# A helical minibinder against a Bacillales RNA polymerase sigma factor

The surface covered by the binder was a helical face of an RNA polymerase sigma factor from Bacillales, with a hydrophobic patch bordered by acidic, basic and polar side chains. The binder, 74 residues long, met it mainly through its third helix. All structures and binding outcomes here came from computation, and none was measured.

Target sequence: MTRREHIEEWFVRYSDDIYKFLVYYTRNRDVEDLVQEVFMKAIRGYEKYEGRAQPKTWLFSIARNTAIDHERKKRYLSWLPDTWLKQIKSPDGTPEEIVGKQEENQLLYASVQRLKPSYREVVILRGIKGLSPSETAEILQWSESKVNTTLHRALKTLQKSLGKETDVDGVINRVI

Starting binder sequence: GLEEALKEIEEILEEAKGFTKIEDFEKALVKAESIKDIALAKAPADDPSLPYYRYEMKKAITMLSLYEELPLLE

Computed backbone of the complex, before any changes:
């Protein structure tokens, strides 16, 4: 398979899930630009991929690093004078295309946004169908034990936000 | 409407698979963006299908932009 054929296949198979990861991880309404950046990095780094077995985990690793870098830029820019911040701040908002308008979707989105980054990452990846605990560990560069422990703590935190009667795993699987 | 606009953009994307010149990709991107912008401007604000078609049109245009990058790398 050529580079072009791989990129086409990966975009068709994974772009929606990468979009979901970026939506729930960042507060950026222009997540499509971040999706484009992820795949541009995949094109430019294709030679480093060639010979690996798992394109899915590689693409999600790129997405994670892209999101982290984007969040670092926002944090750095927040130290600039207010006049600069007014000119470069991204609009707040929920990307309705993925999250939707349903109350359950909005509550989960808001609750995930309040999580610290490590909890947020593992919850989002848990909600993306087709990612195993071992694939999640590979993406995060964690042991499976750390994935399981961190997820447990994150789910407890989400339980408090979503209410005592909520099936948190069920909400994550339905919404994400 | 939104459905026809998406179809037109997807046809542009399919044609672009055969392009070899940067200029052809750039023209295709301008055309696809124009189709999207016009369709979104004409759509009723309360159309329940609007978020779906906006996303799908942006997704197709993203793929088209990736085709533009590939000739530069090969």
């Amino acid at each position: 398979m050529t580079r072009r054929e791989h990129i086409e296949e990966w975009f068709v198979r994974y772009s929606d899930d990468i979009y979901k990861f970026l939506v729930y991880y960042t507060r950026n309404r222009d997540v499509e630009d971040l999706v484009q950046e992820v795949f541009m990095k995949a094109i430019r780094g294709y030679e480093k991929y060639e010979g690996r077995a798992q394109p899915k985990t590689w693409l999600f690793s790129i997405a994670r690093n892209t999101a982290i870098d984007h969040e670092r830029k926002k944090r750095y820019l927040s130290w600039l004078p207010d006049t600069w911040l007014k000119q470069i701040k991204s609009p707040d908002g929920t990307p309705e295309e993925i999250v939707g308008k349903q109350e359950e979707n909005q509550l989960l989105y808001a609750s995930v946004q309040r999580l610290k980054p490590s909890y947020r990452e593992v919850v989002i990846l848990r909600g993306i169908k087709g990612l195993s605990p071992s694939e999640t560990a590979e993406i995060l560069q964690w042991s499976e034990s750390k994935v399981n422990t961190t997820l447990h703590r994150a789910l407890k935190t989400l339980q408090k936000s979503l209410g005592k009667e909520t099936d948190v795993d069920g909400v994550i699987n339905r919404v994400i | 409407g939104l459905e026809e606009a998406l179809k037109e953009i997807e046809e542009i994307l399919e044609e672009a698979k055969g392009f070899t010149k940067i200029e052809d990709f750039e023209k295709a991107l301008v055309k696809a963006e124009s189709i999207k912008d016009i369709a979104l401007a004409k759509a009723p604000a309360d159309d329940p299908s609007l978020p779906y078609y906006r996303y799908e049109m942006k997704k197709a245009i993203t793929m088209l932009s990736l085709y533009e990058e590939l000739p530069l790398l090969e």

A script chose changes to the binder, and each variant was built from and compared with the working design, the best one up to that point.

## The middle of the third helix

The first variant changed Lys17 to Phe, Tyr55 to Phe and Leu66 to Glu. Predicted recognition of the target was far poorer than in the starting design, and the complex could not be modelled reliably. Leu66 had rested against the target's Phe11, Phe39, Met40 and Ile43, a greasy setting that would probably make a carboxylate costly. Tyr55 had hydrogen-bonded to target Asp16, which Phe has no hydroxyl to do, and Lys17 had made a backbone hydrogen bond with target Arg4. The blame could not be apportioned.

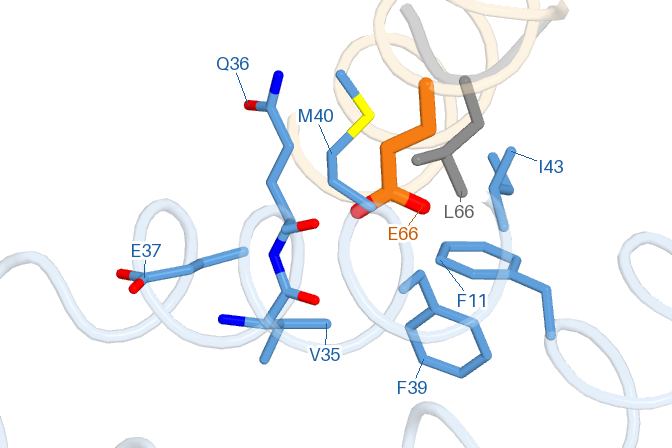
Leu66 to Glu, with the variant laid onto the earlier pose, showing the old side chain in gray, the new one in orange and target residues including Phe11, Phe39, Met40 and Ile43 in blue. These views use one predicted model apiece and draw its polar contacts as dashes; the discussion ignores those that don't recur across predictions.

Under Thr62 to Ser, the computed affinity fell steeply. Thr62 had nestled against the target's Phe11 and Gln36, whereas Ser only grazed Phe11 and Glu32. Binder Ser65 also lost its hydrogen bond to target Gln36, and binder Glu69 its salt bridge to target Arg44. Since only a methyl group was removed, it probably filled space that helped seat the helix.

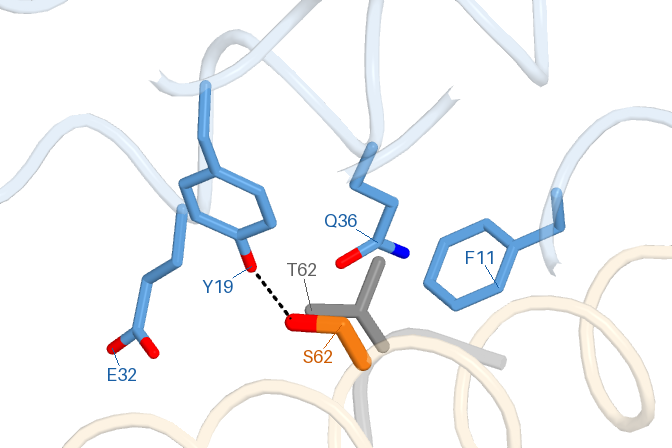
Thr62 to Ser, with the target's Phe11, Tyr19, Glu32 and Gln36.

With Tyr55 to Ser and Glu74 to Arg, the modelled hold on the target was much looser than the working design's, and no dependable placement emerged. Besides its hydrogen bond, Tyr55 had lain against the target's Asp16, Tyr19, Glu97 and Ile98, a span Ser is too short to cover. Glu74, the binder's last residue, had brushed the target's Arg3 and Arg4, which might repel another Arg.

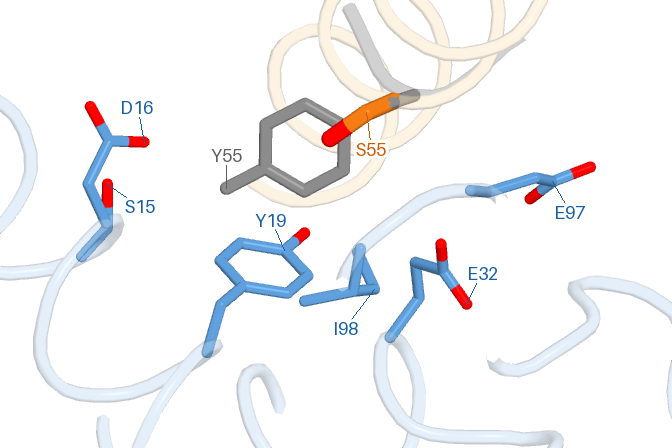
Tyr55 to Ser, with the target's Asp16, Tyr19, Glu97 and Ile98.

## The margins of the interface

For Lys31 to Glu with Leu72 to Glu, predicted binding went up, and this variant became the working design. Neither position, in the second and third helices respectively, touched the target consistently before or after, so contacts did not explain the gain. Added negative charge may have suited the target's Arg3 and Arg4, near binder position 72.

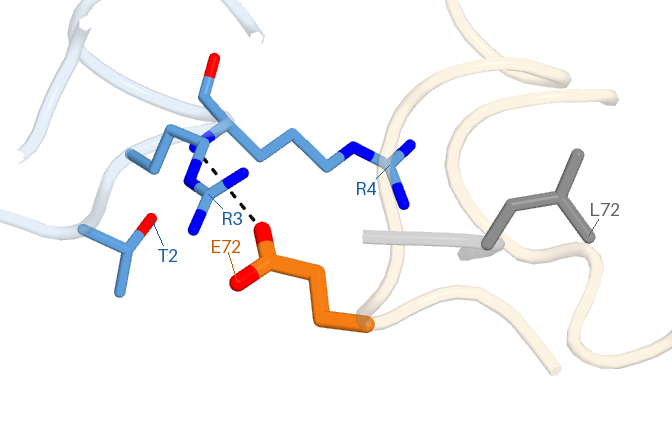
Leu72 to Glu, with the old binder laid onto the new pose, beside the target's Thr2, Arg3 and Arg4.

According to the model, Lys7 to Glu with Glu74 to Gln decreased binding. Position 7 in the first helix and position 74 in the tail had no lasting target contact in either form, leaving the decline unexplained.

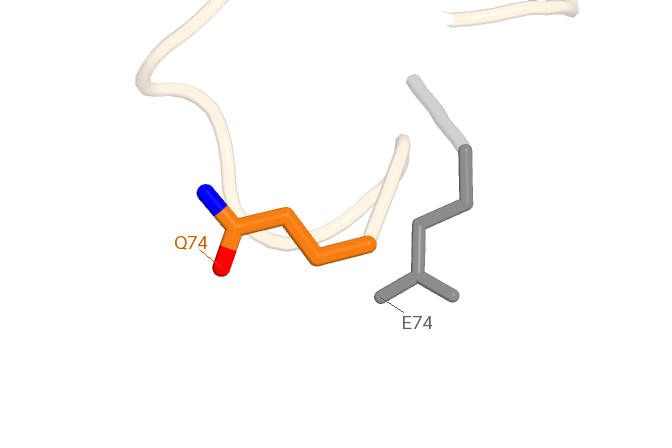
Glu74 to Gln, with no target residue close enough to be drawn.

In the variant with Ala16 to Glu and Lys58 to Leu, predicted recognition was far poorer, with no trustworthy arrangement of the two chains. Lys58, in the third helix, had lain against target Glu32 and formed a salt bridge with it in the starting design, so Leu plausibly removed a useful charge match. Ala16, in the first helix, had only skimmed target Arg4, and a larger, charged residue there may also have fitted badly.

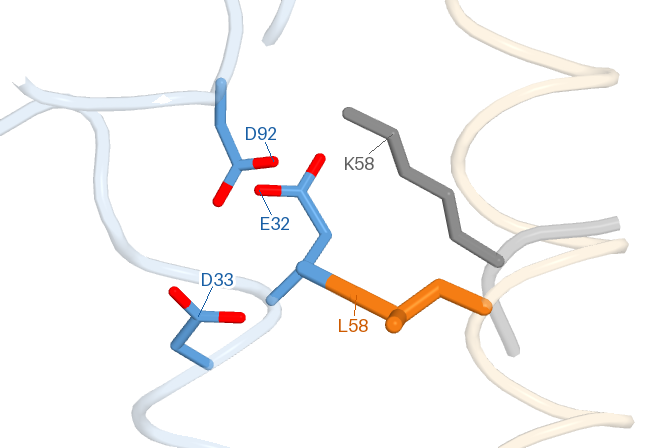
Lys58 to Leu, with the target's Glu32, Asp33 and Asp92.

## The far end of the third helix

Under Tyr67 to Trp and Leu73 to Phe, the expected affinity moved downward. Tyr67 had leaned on the target's Arg4 and Glu8 and hydrogen-bonded to the latter, while Trp kept only the packing against Glu8. Phe73 made a glancing contact with target Arg4 where Leu had made no regular one. Binder Lys17 gained a salt bridge to target Glu8, which perhaps could not offset the loss of the tyrosine hydroxyl.

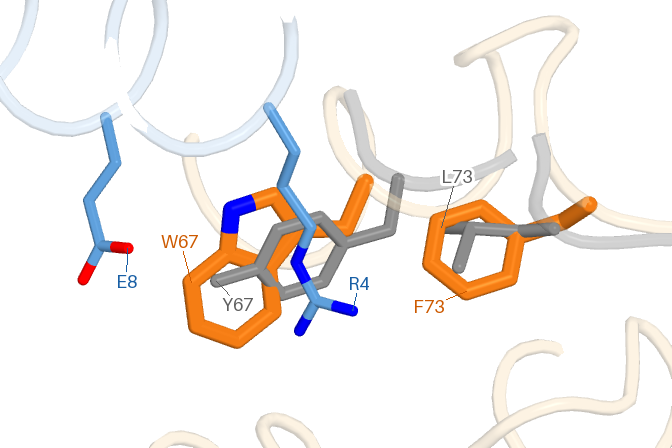
Tyr67 to Trp and Leu73 to Phe, with the target's Arg4 and Glu8.

With Ile22 to Leu, Ser65 to Asn and Glu74 to Gln, the modelled hold was firmer, and all three changes were carried forward. Only position 65 engaged the target, where Ser had hydrogen-bonded to Gln36 and the larger Asn now lay against it. That broader contact may have helped, but it was not separated from the changes in the second helix and tail. Gln74 had also appeared in a variant predicted to be weaker, so its own effect remained unclear.

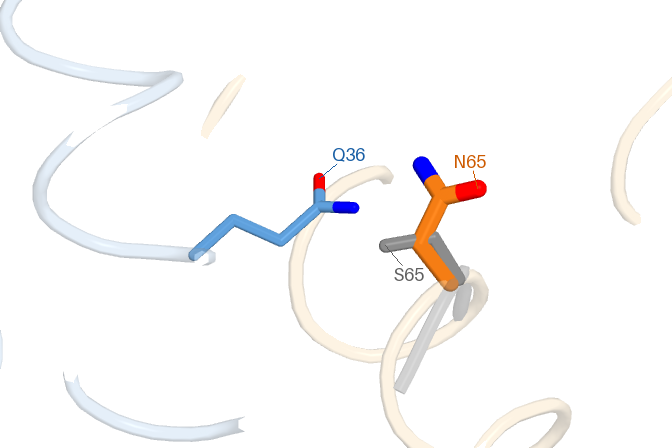
Ser65 to Asn, with the target's Gln36.

For Arg54 to His, Asn65 to Ala and Leu70 to Asp, computed binding went down sharply. His54 offered target Glu97 a hydrogen bond in place of a salt bridge, and Ala65 scarcely reached target Gln36. Asp70 paired with target Arg4 but gave up Leu's packing against the target's Arg3, Arg4 and Ile43. Binder Pro71 shifted from Arg3 to Ile43, and binder Glu69 lost its bridge to target Arg44. The new ion pair apparently could not cover these losses.

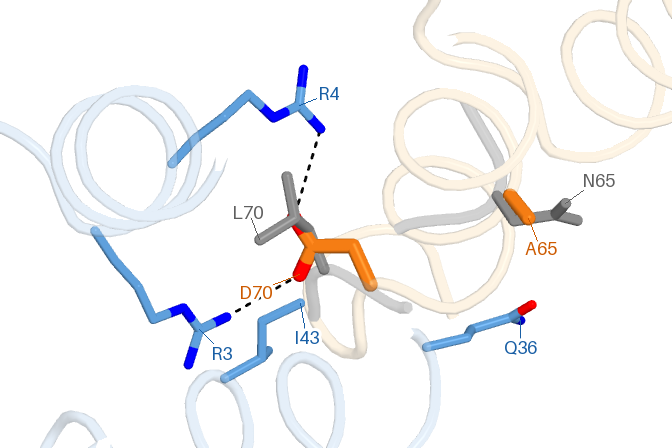
Leu70 to Asp and Asn65 to Ala, with the target's Arg3, Arg4, Gln36 and Ile43.

According to the model, Arg54 to Met, Glu69 to Leu and Glu72 to Lys together greatly decreased binding. Each removed a salt bridge, to the target's Glu97, Arg44 and Arg3 respectively, the last being a pairing that Glu72 had by then acquired. Met54 still touched Glu97, Leu69 kept target Met40 but lost Ile43, and Lys72 made no persistent contact. Binder residues 67, 70 and 71 also lost packing against the target's arginines 3 and 4. Despite small gains at binder Asn65 and Leu73, the result suggested that charge pairing around the rim mattered.

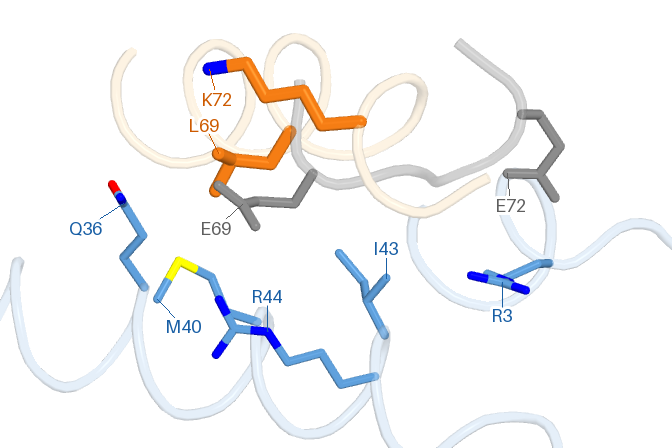
Glu69 to Leu and Glu72 to Lys, with the target's Arg3, Met40, Ile43 and Arg44.

## Along the length of the binding helix

In the variant with Tyr55 to Ala and Glu69 to Pro, predicted recognition was much poorer, and the binder's position was uncertain. Ala could replace neither the ring against target Tyr19 nor the hydrogen bond to target Asp16. Pro gave up the charge that had paired with target Arg44 and, lacking a backbone NH, may have distorted the helix.

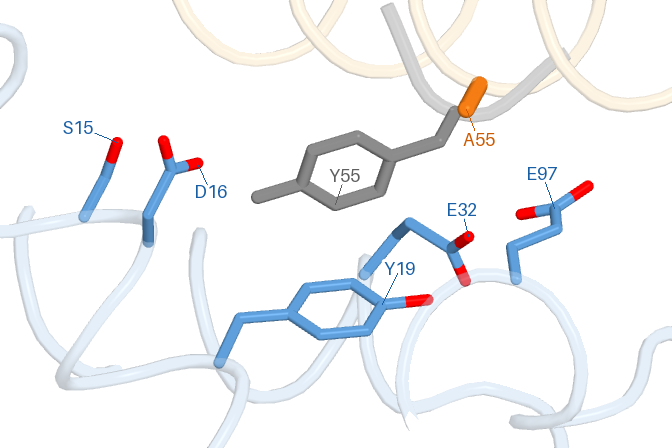
Tyr55 to Ala, with the target's Asp16, Tyr19 and Glu97.

Under Leu66 to Tyr, Pro71 to Trp and Glu72 to Asp, the computed affinity dropped heavily, again without a credible complex. Tyr may have been too bulky and polar for Leu66's place among the target's Phe11, Phe39, Met40 and Ile43. Pro71 and Glu72 had both met target Arg3, and a large ring or a shorter acid could have disturbed that contact.

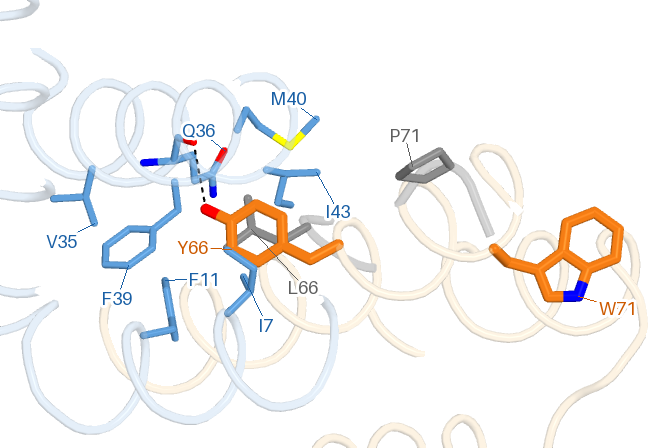
Leu66 to Tyr and Pro71 to Trp, with target residues including Phe11, Phe39, Met40 and Ile43.

With Glu72 to Gln alone, the modelled hold was looser. Gln is similar in size but neutral, and the salt bridge to target Arg3 disappeared. Binder Tyr67 lost target Arg4 and binder Glu69 its bridge to Arg44, although Leu70 gained target Ile7. This supported a role for negative charge at position 72.

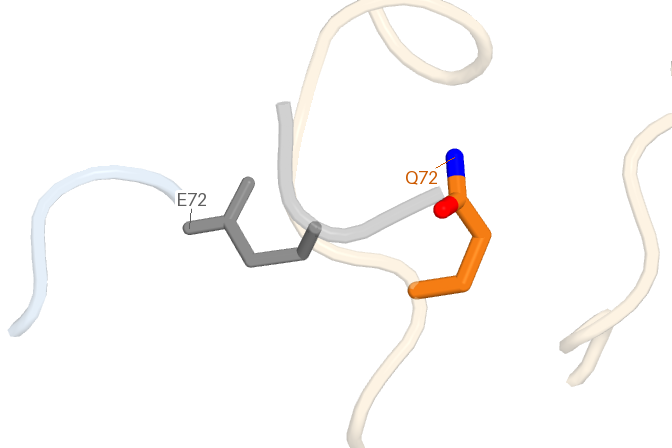
Glu72 to Gln, with the old binder laid onto the new pose and no target residue near enough to be drawn.

For Pro71 to Ala, predicted binding went up, and the change entered the working design. Ala gave up Pro's contact with target Arg3, but binder Asn65 gained a hydrogen bond to target Gln36 and binder Leu70 reached target Ile7. Ala favors helices, so a more regular final turn may have seated these neighbors better.

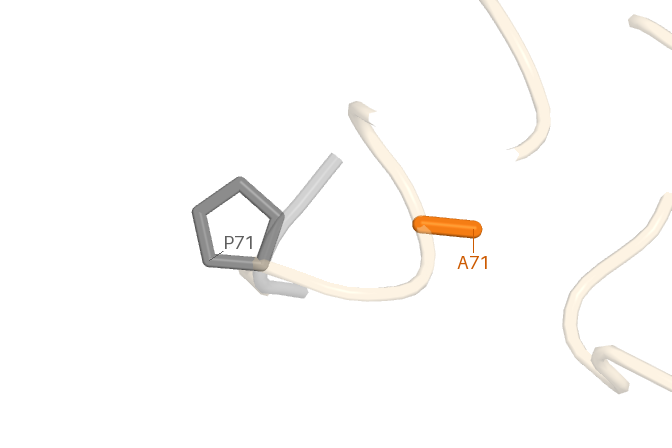
Pro71 to Ala, with the old binder laid onto the new pose and no target residue within drawing range.

## The hydrophobic patch and its flanks

According to the model, Leu66 to Met with Leu70 to Glu strongly decreased binding. Met66 reached target Ile7 but lost Met40. Glu70 formed a salt bridge with target Arg3 while losing the target's Ile7 and Ile43. Binder Thr62 and Leu73 gained contacts, and Tyr55 lost its packing against target Asp16. As with Asp70, exchanging hydrophobic contact for an ion pair seemed a poor trade, though neither acid was tried alone.

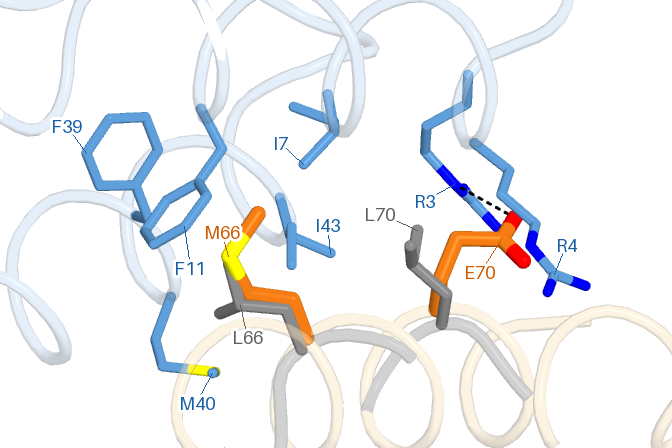
Leu66 to Met and Leu70 to Glu, with target residues including Arg3, Ile7, Phe11, Met40 and Ile43.

In the variant with Tyr55 to Asn and Leu66 to Met, predicted recognition was far poorer. Asn55 lost the hydrogen bond to target Asp16 and only just reached it and Tyr19. Met66 kept all of Leu's partners and added target Ile7, which binder Leu70 lost. The contacts pointed mainly to position 55, but a cost from the more flexible Met could not be excluded.

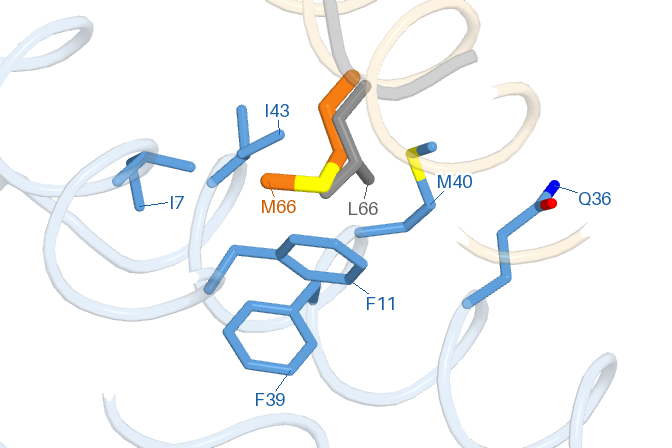
Leu66 to Met, with the target's Ile7, Phe11, Phe39, Met40 and Ile43.

## What the target asked of a binder

The best design overall was the Pro71 to Ala variant, which also carried Ile22 to Leu, Lys31 to Glu, Ser65 to Asn, Leu72 to Glu and Glu74 to Gln. It was predicted to bind far better than the starting design, with a confidently modelled interface.

Final binder sequence: GLEEALKEIEEILEEAKGFTKLEDFEKALVEAESIKDIALAKAPADDPSLPYYRYEMKKAITMLNLYEELAELQ

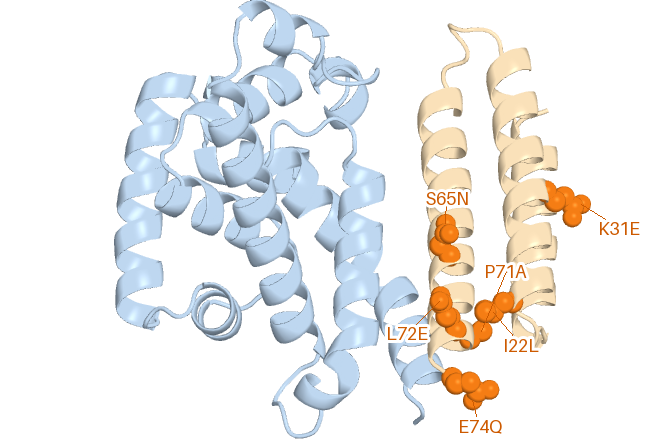
The whole final complex, with the target in pale blue, the binder in pale orange and side chains that differ from the start as orange spheres.

The predictions favored a hydrophobic center on the binder's third helix. Leu66 covered the target's Phe11, Phe39, Met40 and Ile43, and Leu70 reached its Ile7 and Ile43. Thr62, the best-isolated case, needed its methyl group beside target Phe11, which binder Met63 and Lys59 also touched.

Around this center they favored tyrosines at binder positions 55 and 67, hydrogen-bonding to the target's Asp16 and Glu8, and Asn65 against its Gln36. Charges were complementary, with binder Arg54, Lys58 and Lys59 facing the target's Glu97, Glu32 and Asp16, and binder Glu69 facing its Arg44. Ala was preferred to Pro at 71, and Glu to Gln at 72, although the bridge from Glu72 to target Arg3 was not among the final contacts.

The predictions argued against Ser at 62, acids at 66 or 70, replacing Tyr55, stripping the rim's charges and putting proline in the binding helix. Most of those changes were tried only in combination, so their individual costs remained inferences.